Target sequence, a UpxY family transcription antiterminator from Prevotellaceae: MLNKNESVSLSKGQSPGESSPSSSVLKNIMSLRSVQNGVSPDYVSKSCADNSTDSILNKNNPTASSTANVEEAVWFLMRAAYGKEKKAKDFLEAKGIKTFLPLQTQTYIYKGKKKHRQVSLIPNFLFVKSSEEEMKQYIGKGELDFFHHYYVPHKDDRGRPLGKNGIKPLVIPTCQMESFIRWNEISDDNKLFVADDKIKFAKNDVVKIVDGKFAGLEGYVCRIKGQSRIGIVVNGVGTIFTAYIPKCMLKKI

Starting binder sequence, a 67-residue minibinder: SVREMAREIVEKYDVSKNELILVAQAMLNWYERNPEKRRLYKEEFGKDVREDIDEVFKKYLKAIEAQ

Predicted structure:
Amino acid sequence: MLNKNESVSLSKGQSPGESSPSSSVLKNIMSLRSVQNGVSPDYVSKSCADNSTDSILNKNNPTASSTANVEEAVWFLMRAAYGKEKKAKDFLEAKGIKTFLPLQTQTYIYKGKKKHRQVSLIPNFLFVKSSEEEMKQYIGKGELDFFHHYYVPHKDDRGRPLGKNGIKPLVIPTCQMESFIRWNEISDDNKLFVADDKIKFAKNDVVKIVDGKFAGLEGYVCRIKGQSRIGIVVNGVGTIFTAYIPKCMLKKI
Amino acid sequence: SVREMAREIVEKYDVSKNELILVAQAMLNWYERNPEKRRLYKEEFGKDVREDIDEVFKKYLKAIEAQ
């Protein structure tokens, strides 16, 4: 629950507004100080490269050895104050830094006419593939004085701080980011994003989609809103869901 | 206000610099989830709540990110 309050995926996860911000802040402080909650086992295991999506990247990527020089670059979640994620994207890409700004189509009425625009799927956030050292020269200063890492606790299993500050930038596994980018590019009105990366899937092996427009994506079979779908976790962010996928398009892996 | 709320939390819970970063993130996330409260904050205090949060925690964010 507290991880949802800290999650980037707030566009659809809006809580009823009866709690004060101090209630939310208290829950985060209690989570930070709790041995059981200060360092989530899920975050620790998701940083391990042995998850099935990571193993697919390792098993089916013939360029894995040639990308070793790029592994210093990782995917960060970045917060852009004042809705300036597009400004940050443009600035960083002009510097040769890879970014991802997930979009959704918003339909609205203007002067009696139906109009469409692209808006951020997760307002105030931008994904950046870089290193901490490279990002240090830009974050929180100059043109990007509104732009900061999203932080998570960095503690051992007894709640004691690890590293210098007991917090660290949220890093998202590359395989999850590649799935997120592909999912976002696929046009389908029935795909879903849920601001909850702690959804429990039924005890099943990971499947690969081998046919249709979602082909190549891997995840867990699940039932959401009355339809069987493939769910893919994006650590610290949320869960993306395909549209309905017939069983004949799936291969257990 | 956010400044008074932050002061009370720091005093009541002996909040460290690291915890202030997480506190700031939680406050921002809460107001993004509660746009009516964000609007009411601006009506009452004359500025976007994000400005107040940024001002209270700005040097701590910069210090962490400069390391």

The site lay across target strands carrying Arg79, Phe125, His148, Tyr151, Val152, Pro153 and Ile167, with loops supplying Ala81, Tyr82, Asn124, Asp145, Tyr150 and Asn165. Binding was never measured; every structure and outcome here was computed. The starting design, which the model could not place reliably on the target, was the first baseline.

Trial 1 changed valine 15 to leucine and gave a predicted loss. The binder had no reliable placement with either side chain in this loop, so contacts could not explain the result.

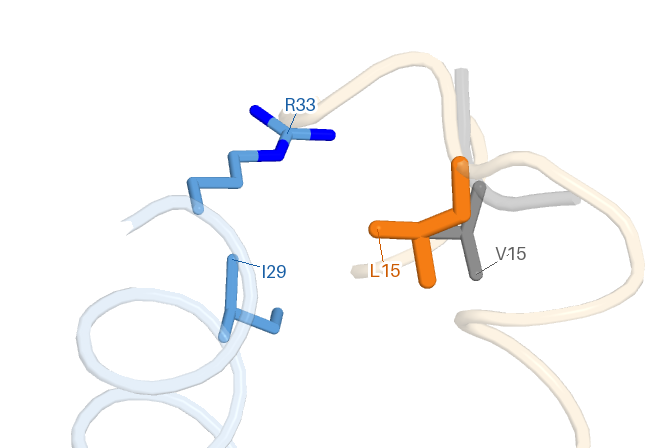
Valine 15 to leucine, with the old side chain in gray, the new one in orange, and target Ile29 and Arg33 in blue. These views use one predicted model apiece and draw its polar contacts as dashes; some don't hold up in repeat predictions, and the text doesn't count them.

In trial 2, asparagine 18 to alanine brought a predicted gain and became the baseline. The binder now settled onto the site, with Ala18 in helix 2 resting against target Asn165 and Ile167. A methyl group probably suited this partly hydrophobic spot better than a larger, polar amide, and alanine also favors a helix.

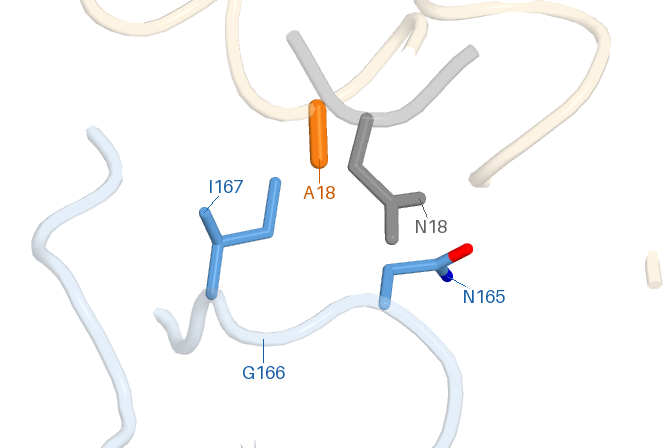
Asparagine 18 to alanine, beside target Asn165, Gly166 and Ile167.

Trial 3 combined asparagine 29 to aspartate with glutamate 51 to lysine, for a large predicted gain, and both joined the baseline. In helix 2, Asn29 had hydrogen-bonded to target Arg79 and Tyr150, whereas Asp29 only grazed target Phe125. In helix 4, Lys51 lay against target Tyr82, as the glutamate had.

The binder shifted, so that its Ile21 met target Ile167 and its Glu32 hydrogen-bonded to target Asn124 and the Tyr82 backbone. In exchange, binder Ala18, Leu28 and Asp54 drew away from target Ile167, Arg79 and Ala81, respectively. The benefit may have come from this repositioning, but neither change was tested alone.

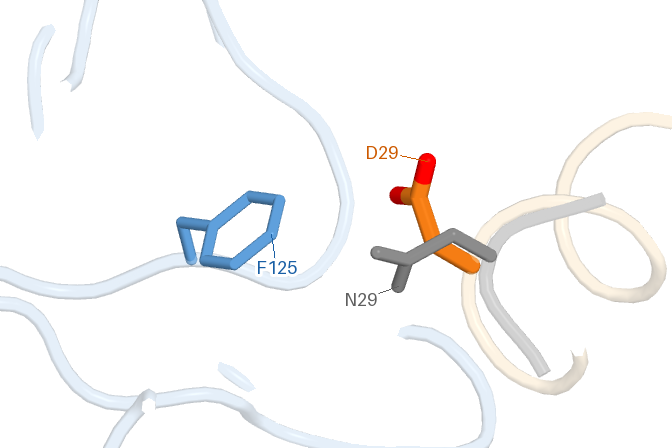
Asparagine 29 to aspartate near target Phe125, with the old binder overlaid on the new pose.

Alanine 18 to leucine and alanine 26 to serine, in trial 4, produced a predicted loss. Ala18 had lightly touched target Asn165 and Ile167; Leu18 pressed on Asn165 alone, and the binder moved. Position 26, also in helix 2, had no lasting contact either way. Bulk at 18 was a plausible cause, though the serine could have contributed.

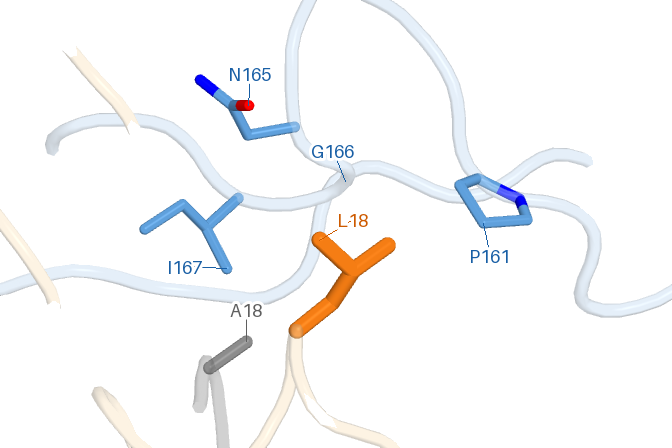
Alanine 18 to leucine, with target Pro161, Asn165 and Ile167.

Trial 5, methionine 5 to arginine with glutamate 19 to tyrosine, left the prediction about level, and neither was kept. Position 5 in helix 1 stayed off the target. Binder Tyr19 brushed target Leu26 and Ile29, where the glutamate had no stable partner, but binder Tyr13 came away from Leu26.

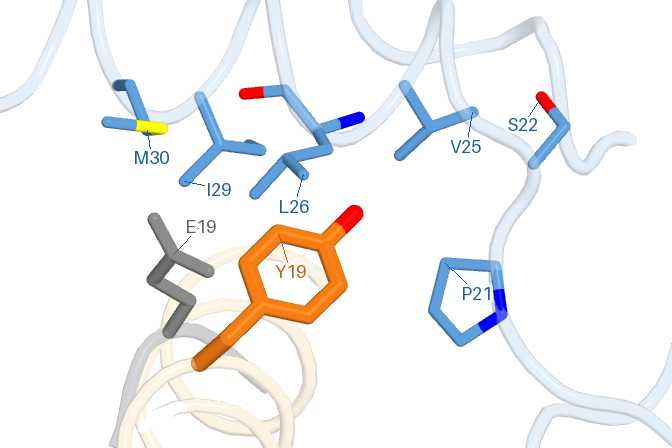
Glutamate 19 to tyrosine, with target Val25, Leu26, Ile29 and Met30.

Trial 6 changed alanine 18 to phenylalanine, and the predicted loss was large. The ring leaned on target Asn165 without the alanine's light touch on Ile167. The shifted binder picked up contacts with target Asn28, Arg33 and Tyr151, but its Glu32 lost both hydrogen bonds and its Arg50 left target Tyr82. Together with the asparagine and leucine results, this suggested that position 18 needed to be small for helix 2 to seat well.

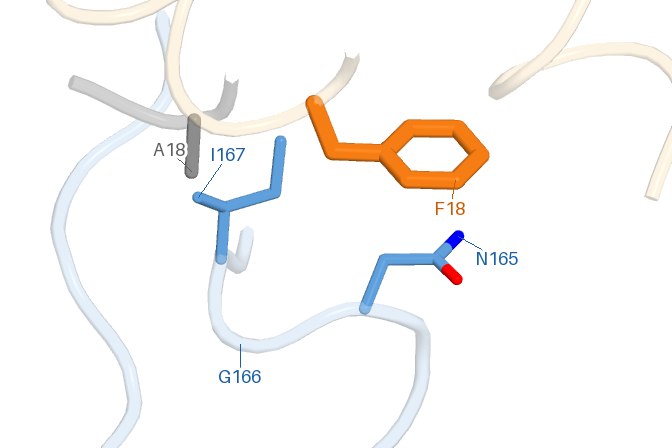
Alanine 18 to phenylalanine, beside target Asn165, Gly166 and Ile167.

Glutamate 19 to arginine and tyrosine 31 to glutamate made up trial 7, a predicted loss. Unlike the glutamate, Arg19 lay against target Arg33, putting two positive charges together. Position 31 in helix 2 remained out of contact. Binder Glu32 lost its bond to target Asn124, and binder Lys51 left target Tyr82. Repulsion may have contributed, though its effect was not isolated.

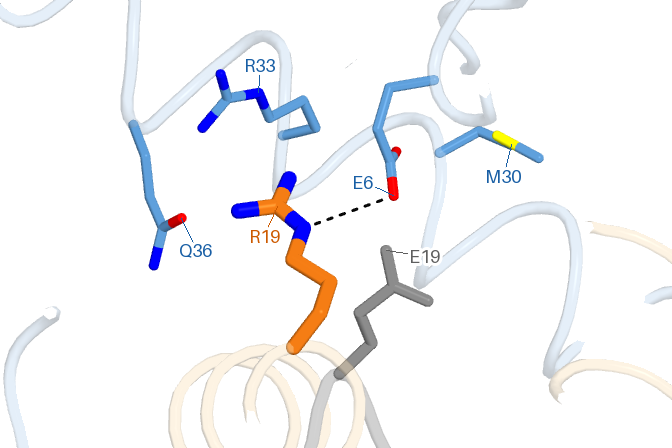
Glutamate 19 to arginine, with target Met30, Arg33 and Gln36.

In trial 8, aspartate 14 to tyrosine made no clear predicted difference and was not retained. This binder loop position, previously unengaged, formed a hydrogen bond to target Arg33. The bond came from its backbone, so the new ring had no evident role.

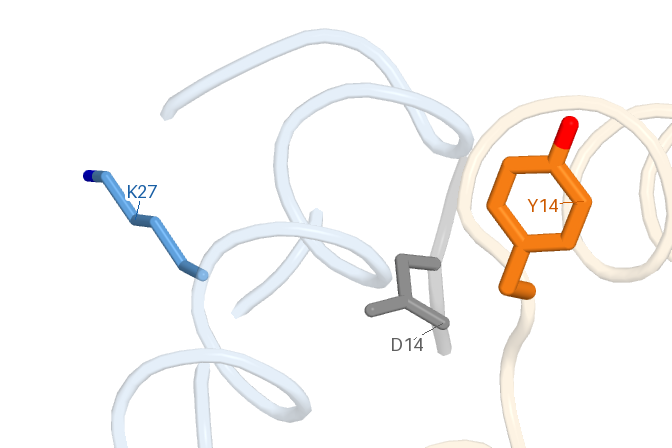
Aspartate 14 to tyrosine, near target Lys27.

Trial 9 paired leucine 28 to tyrosine with phenylalanine 57 to arginine, at a large predicted loss. Tyr28 made fuller contact with target Arg79 than the leucine had. In helix 4, Phe57 had nestled against target His148 and Tyr151. Arg57 kept His148 and bonded to the target's His149 backbone, but gave up Tyr151 and sat near the positive Arg79. Trading aromatic packing for repulsion probably hurt, although Tyr28 could have shared the blame.

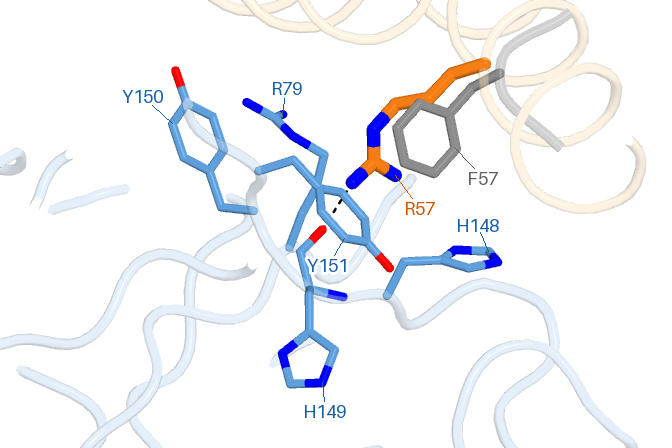
Phenylalanine 57 to arginine, among target Arg79, His148, His149 and Tyr151.

Trial 10, glutamate 19 to valine with phenylalanine 45 to threonine, also gave a large predicted loss. Val19 gained only a glancing contact with target Gln36, and position 45 in helix 3 had none before or after. As the binder moved, its Asp29 bonded to target Tyr150, but its Glu32 lost both hydrogen bonds and its Phe57 left target His148. Phe45 may have been supporting the binder's own fold.

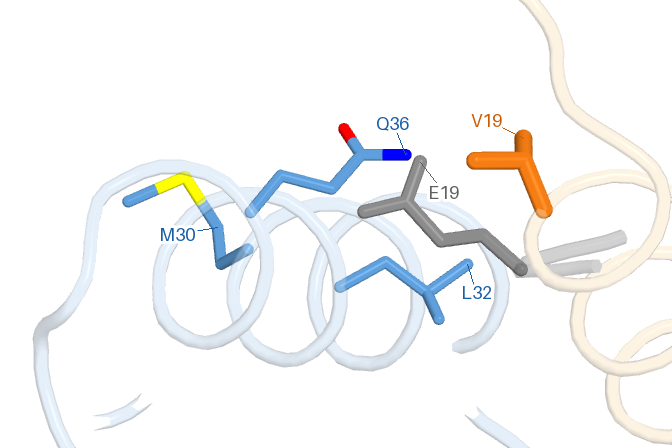
Glutamate 19 to valine, with target Met30, Leu32 and Gln36.

Changing leucine 22 to tyrosine in trial 11 led to a predicted loss. From helix 2, Leu22 had fitted against target Tyr151, Val152, Pro153 and Ile167, while Tyr22 merely skimmed Tyr150 and Tyr151. This hydrophobic patch apparently accommodated a branched aliphatic side chain better than a longer ring with a polar tip.

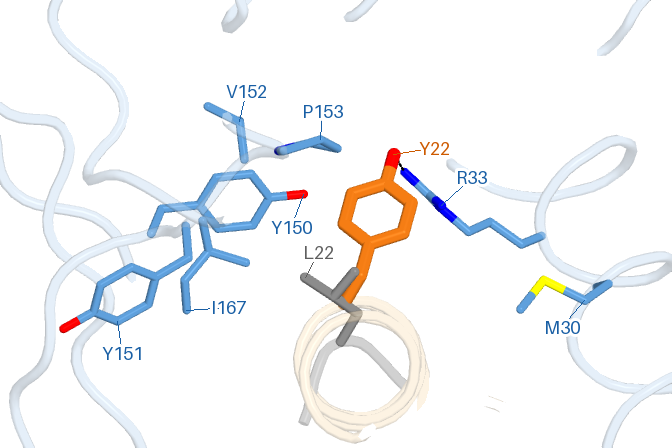
Leucine 22 to tyrosine, among target Tyr150, Tyr151, Val152, Pro153 and Ile167.

Trial 12 changed methionine 27 to isoleucine and phenylalanine 45 to tyrosine, and a large predicted loss followed. Neither position held a target contact before or after, yet the binder shifted and its Lys51 left target Tyr82. The contacts did little to explain so large an effect; disturbed packing between the binder's helices was one possibility.

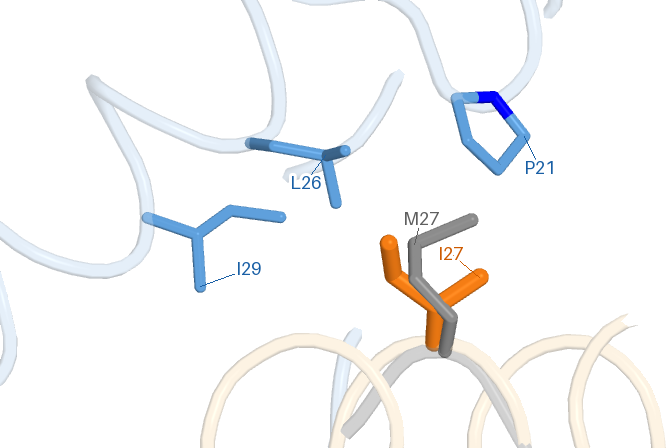
Methionine 27 to isoleucine, with target Pro21, Leu26 and Ile29 and the old binder overlaid on the new pose.

With alanine 26 to asparagine and isoleucine 53 to phenylalanine, trial 13 was roughly neutral in prediction, so the baseline stood. Both positions gained partners: Asn26 hydrogen-bonded to target Asn28, and Phe53 in helix 4 met target Val25. Binder Tyr13 and Glu19 added contacts along the same target stretch, while binder Glu32 lost its bond to target Asn124. The additions were perhaps worth little, or were offset.

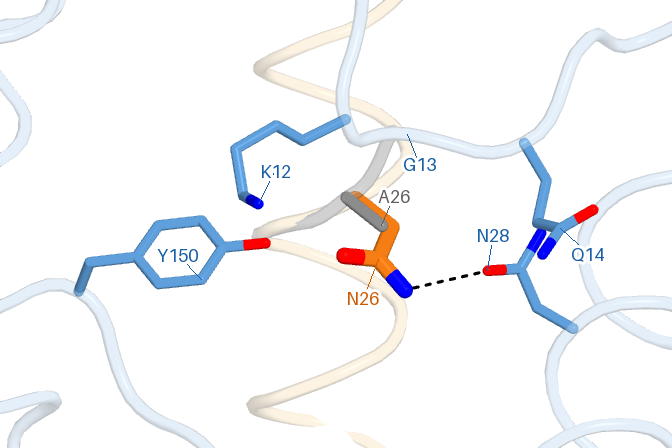
Alanine 26 to asparagine, with target Asn28 and Tyr150 and the old binder overlaid on the new pose.

Trial 14, methionine 5 to leucine with methionine 27 to aspartate, showed neither predicted gain nor loss and was set aside. Where the methionines had no stable partners, Leu5 grazed target Ser20 and Asp27 hydrogen-bonded to target Asn28. Extra contact with the target's N-terminal region again seemed to add little.

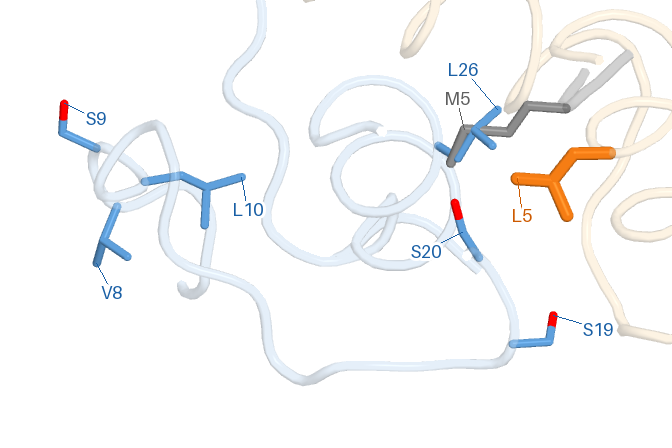
Methionine 5 to leucine, with target Ser19, Ser20 and Leu26.

Glutamate 8 to leucine and glutamate 44 to asparagine, in trial 15, left the prediction essentially unchanged and were not kept. These positions in helices 1 and 3 stayed clear of the target despite a shift in pose, which probably explained their tolerance.

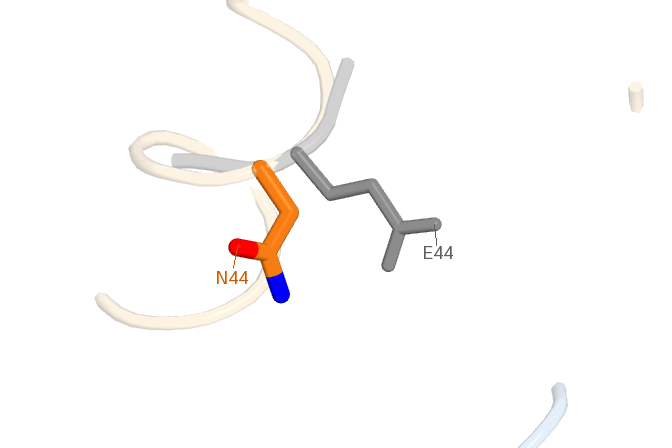
Glutamate 44 to asparagine, with the old binder overlaid on the new pose and no target residue close enough to draw.

In trial 16, leucine 28 to methionine with isoleucine 64 to threonine came out about even in prediction, and the baseline remained. Met28 touched target Arg79 as lightly as the leucine had, and Thr64 in helix 4 preserved the contact with target Asn165. Binder Glu32 lost its bond to target Asn124 and binder Lys51 left target Tyr82, without evident net cost.

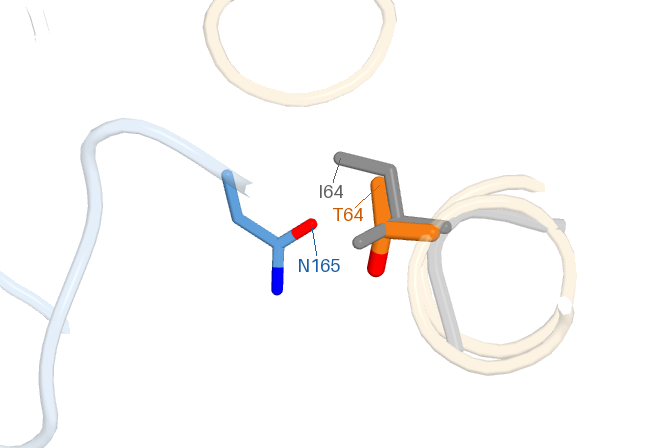
Isoleucine 64 to threonine beside target Asn165, with the old binder overlaid on the new pose.

Trial 17 combined phenylalanine 45 to leucine with leucine 61 to phenylalanine, resulting in a large predicted loss. Position 45 remained off the target. Phe61 in helix 4 kept the leucine's contact with target Tyr151 and added His148. However, the binder shifted, its Asp29 bonding to target Tyr150 and its Glu32 losing both hydrogen bonds. The resemblance to trial 10 pointed toward Phe45, though crowding at 61 was also possible.

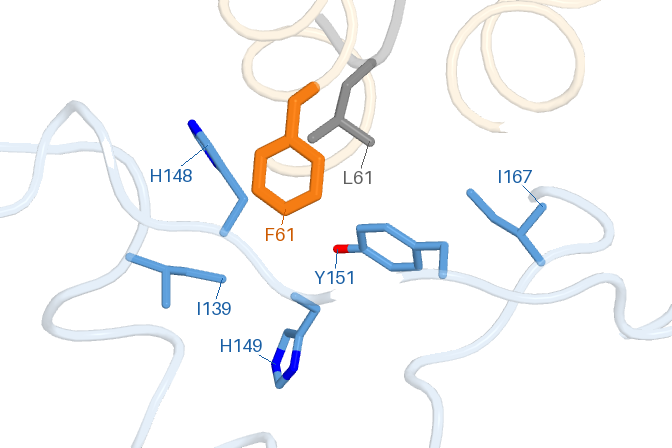
Leucine 61 to phenylalanine, with target His148, His149 and Tyr151.

Glutamate 44 to arginine, in trial 18, had no appreciable predicted effect and was not adopted. Neither side chain engaged the target, consistent with a position indifferent even to charge reversal.

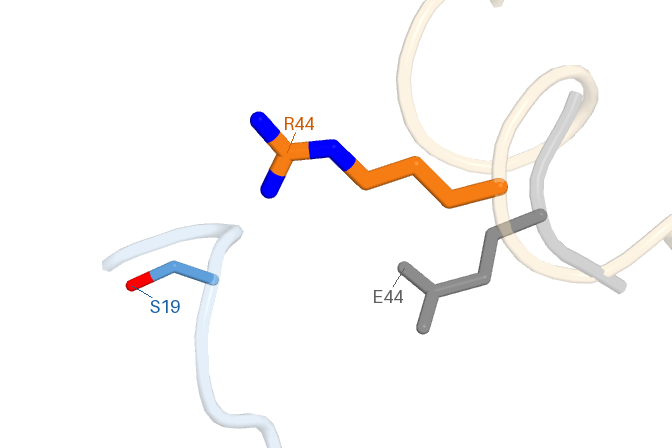
Glutamate 44 to arginine, with target Ser19 and the old binder overlaid on the new pose.

The best design came from trial 3 and carried asparagine 18 to alanine, asparagine 29 to aspartate and glutamate 51 to lysine. It showed a large predicted gain over the start, with a confidently modelled interface.

Final binder sequence: SVREMAREIVEKYDVSKAELILVAQAMLDWYERNPEKRRLYKEEFGKDVRKDIDEVFKKYLKAIEAQ

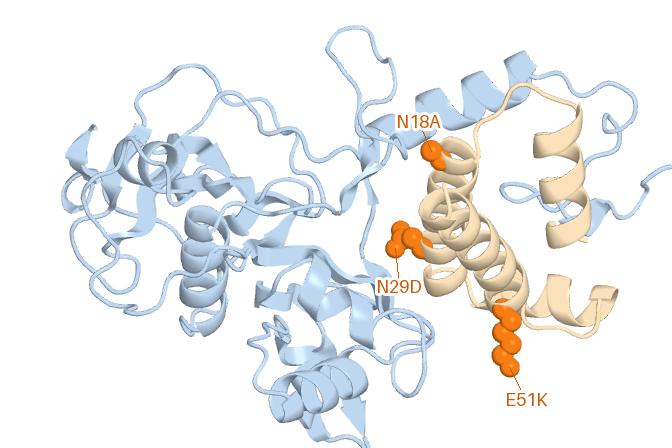
The whole final complex, with the target pale blue, the binder pale orange and the changed side chains as orange spheres.

Overall, the predictions favored a hydrophobic center on binder helices 2 and 4: Leu22 on the target's Tyr151, Val152, Pro153 and Ile167 patch, Ile21 on Ile167, an aromatic Phe57 on His148 and Tyr151, and Leu61 on Tyr151. Polar binder residues surrounded it. Gln25 and Lys58 bonded to the target backbone at Tyr151 and Asp145, respectively, and Asp54 formed a salt bridge with target Arg79. Binder Glu32 bonded to target Asn124 and the Tyr82 backbone; losing the former was sometimes tolerated, but losing both always accompanied a large predicted loss. At the edges, binder Arg50 and Lys51 met target Tyr82, binder Tyr13 met target Leu26, and either isoleucine or threonine at 64 met target Asn165.

In the binder, the predictions also favored a small residue at 18, Asp29 and Lys51 as a pair, and probably keeping Phe45, although it was never changed alone. They disfavored bulk at 18, tyrosine at 22 and, on the evidence of paired changes, positive charges beside target Arg79 or Arg33. Added contacts with the target's N-terminal region brought no predicted gain.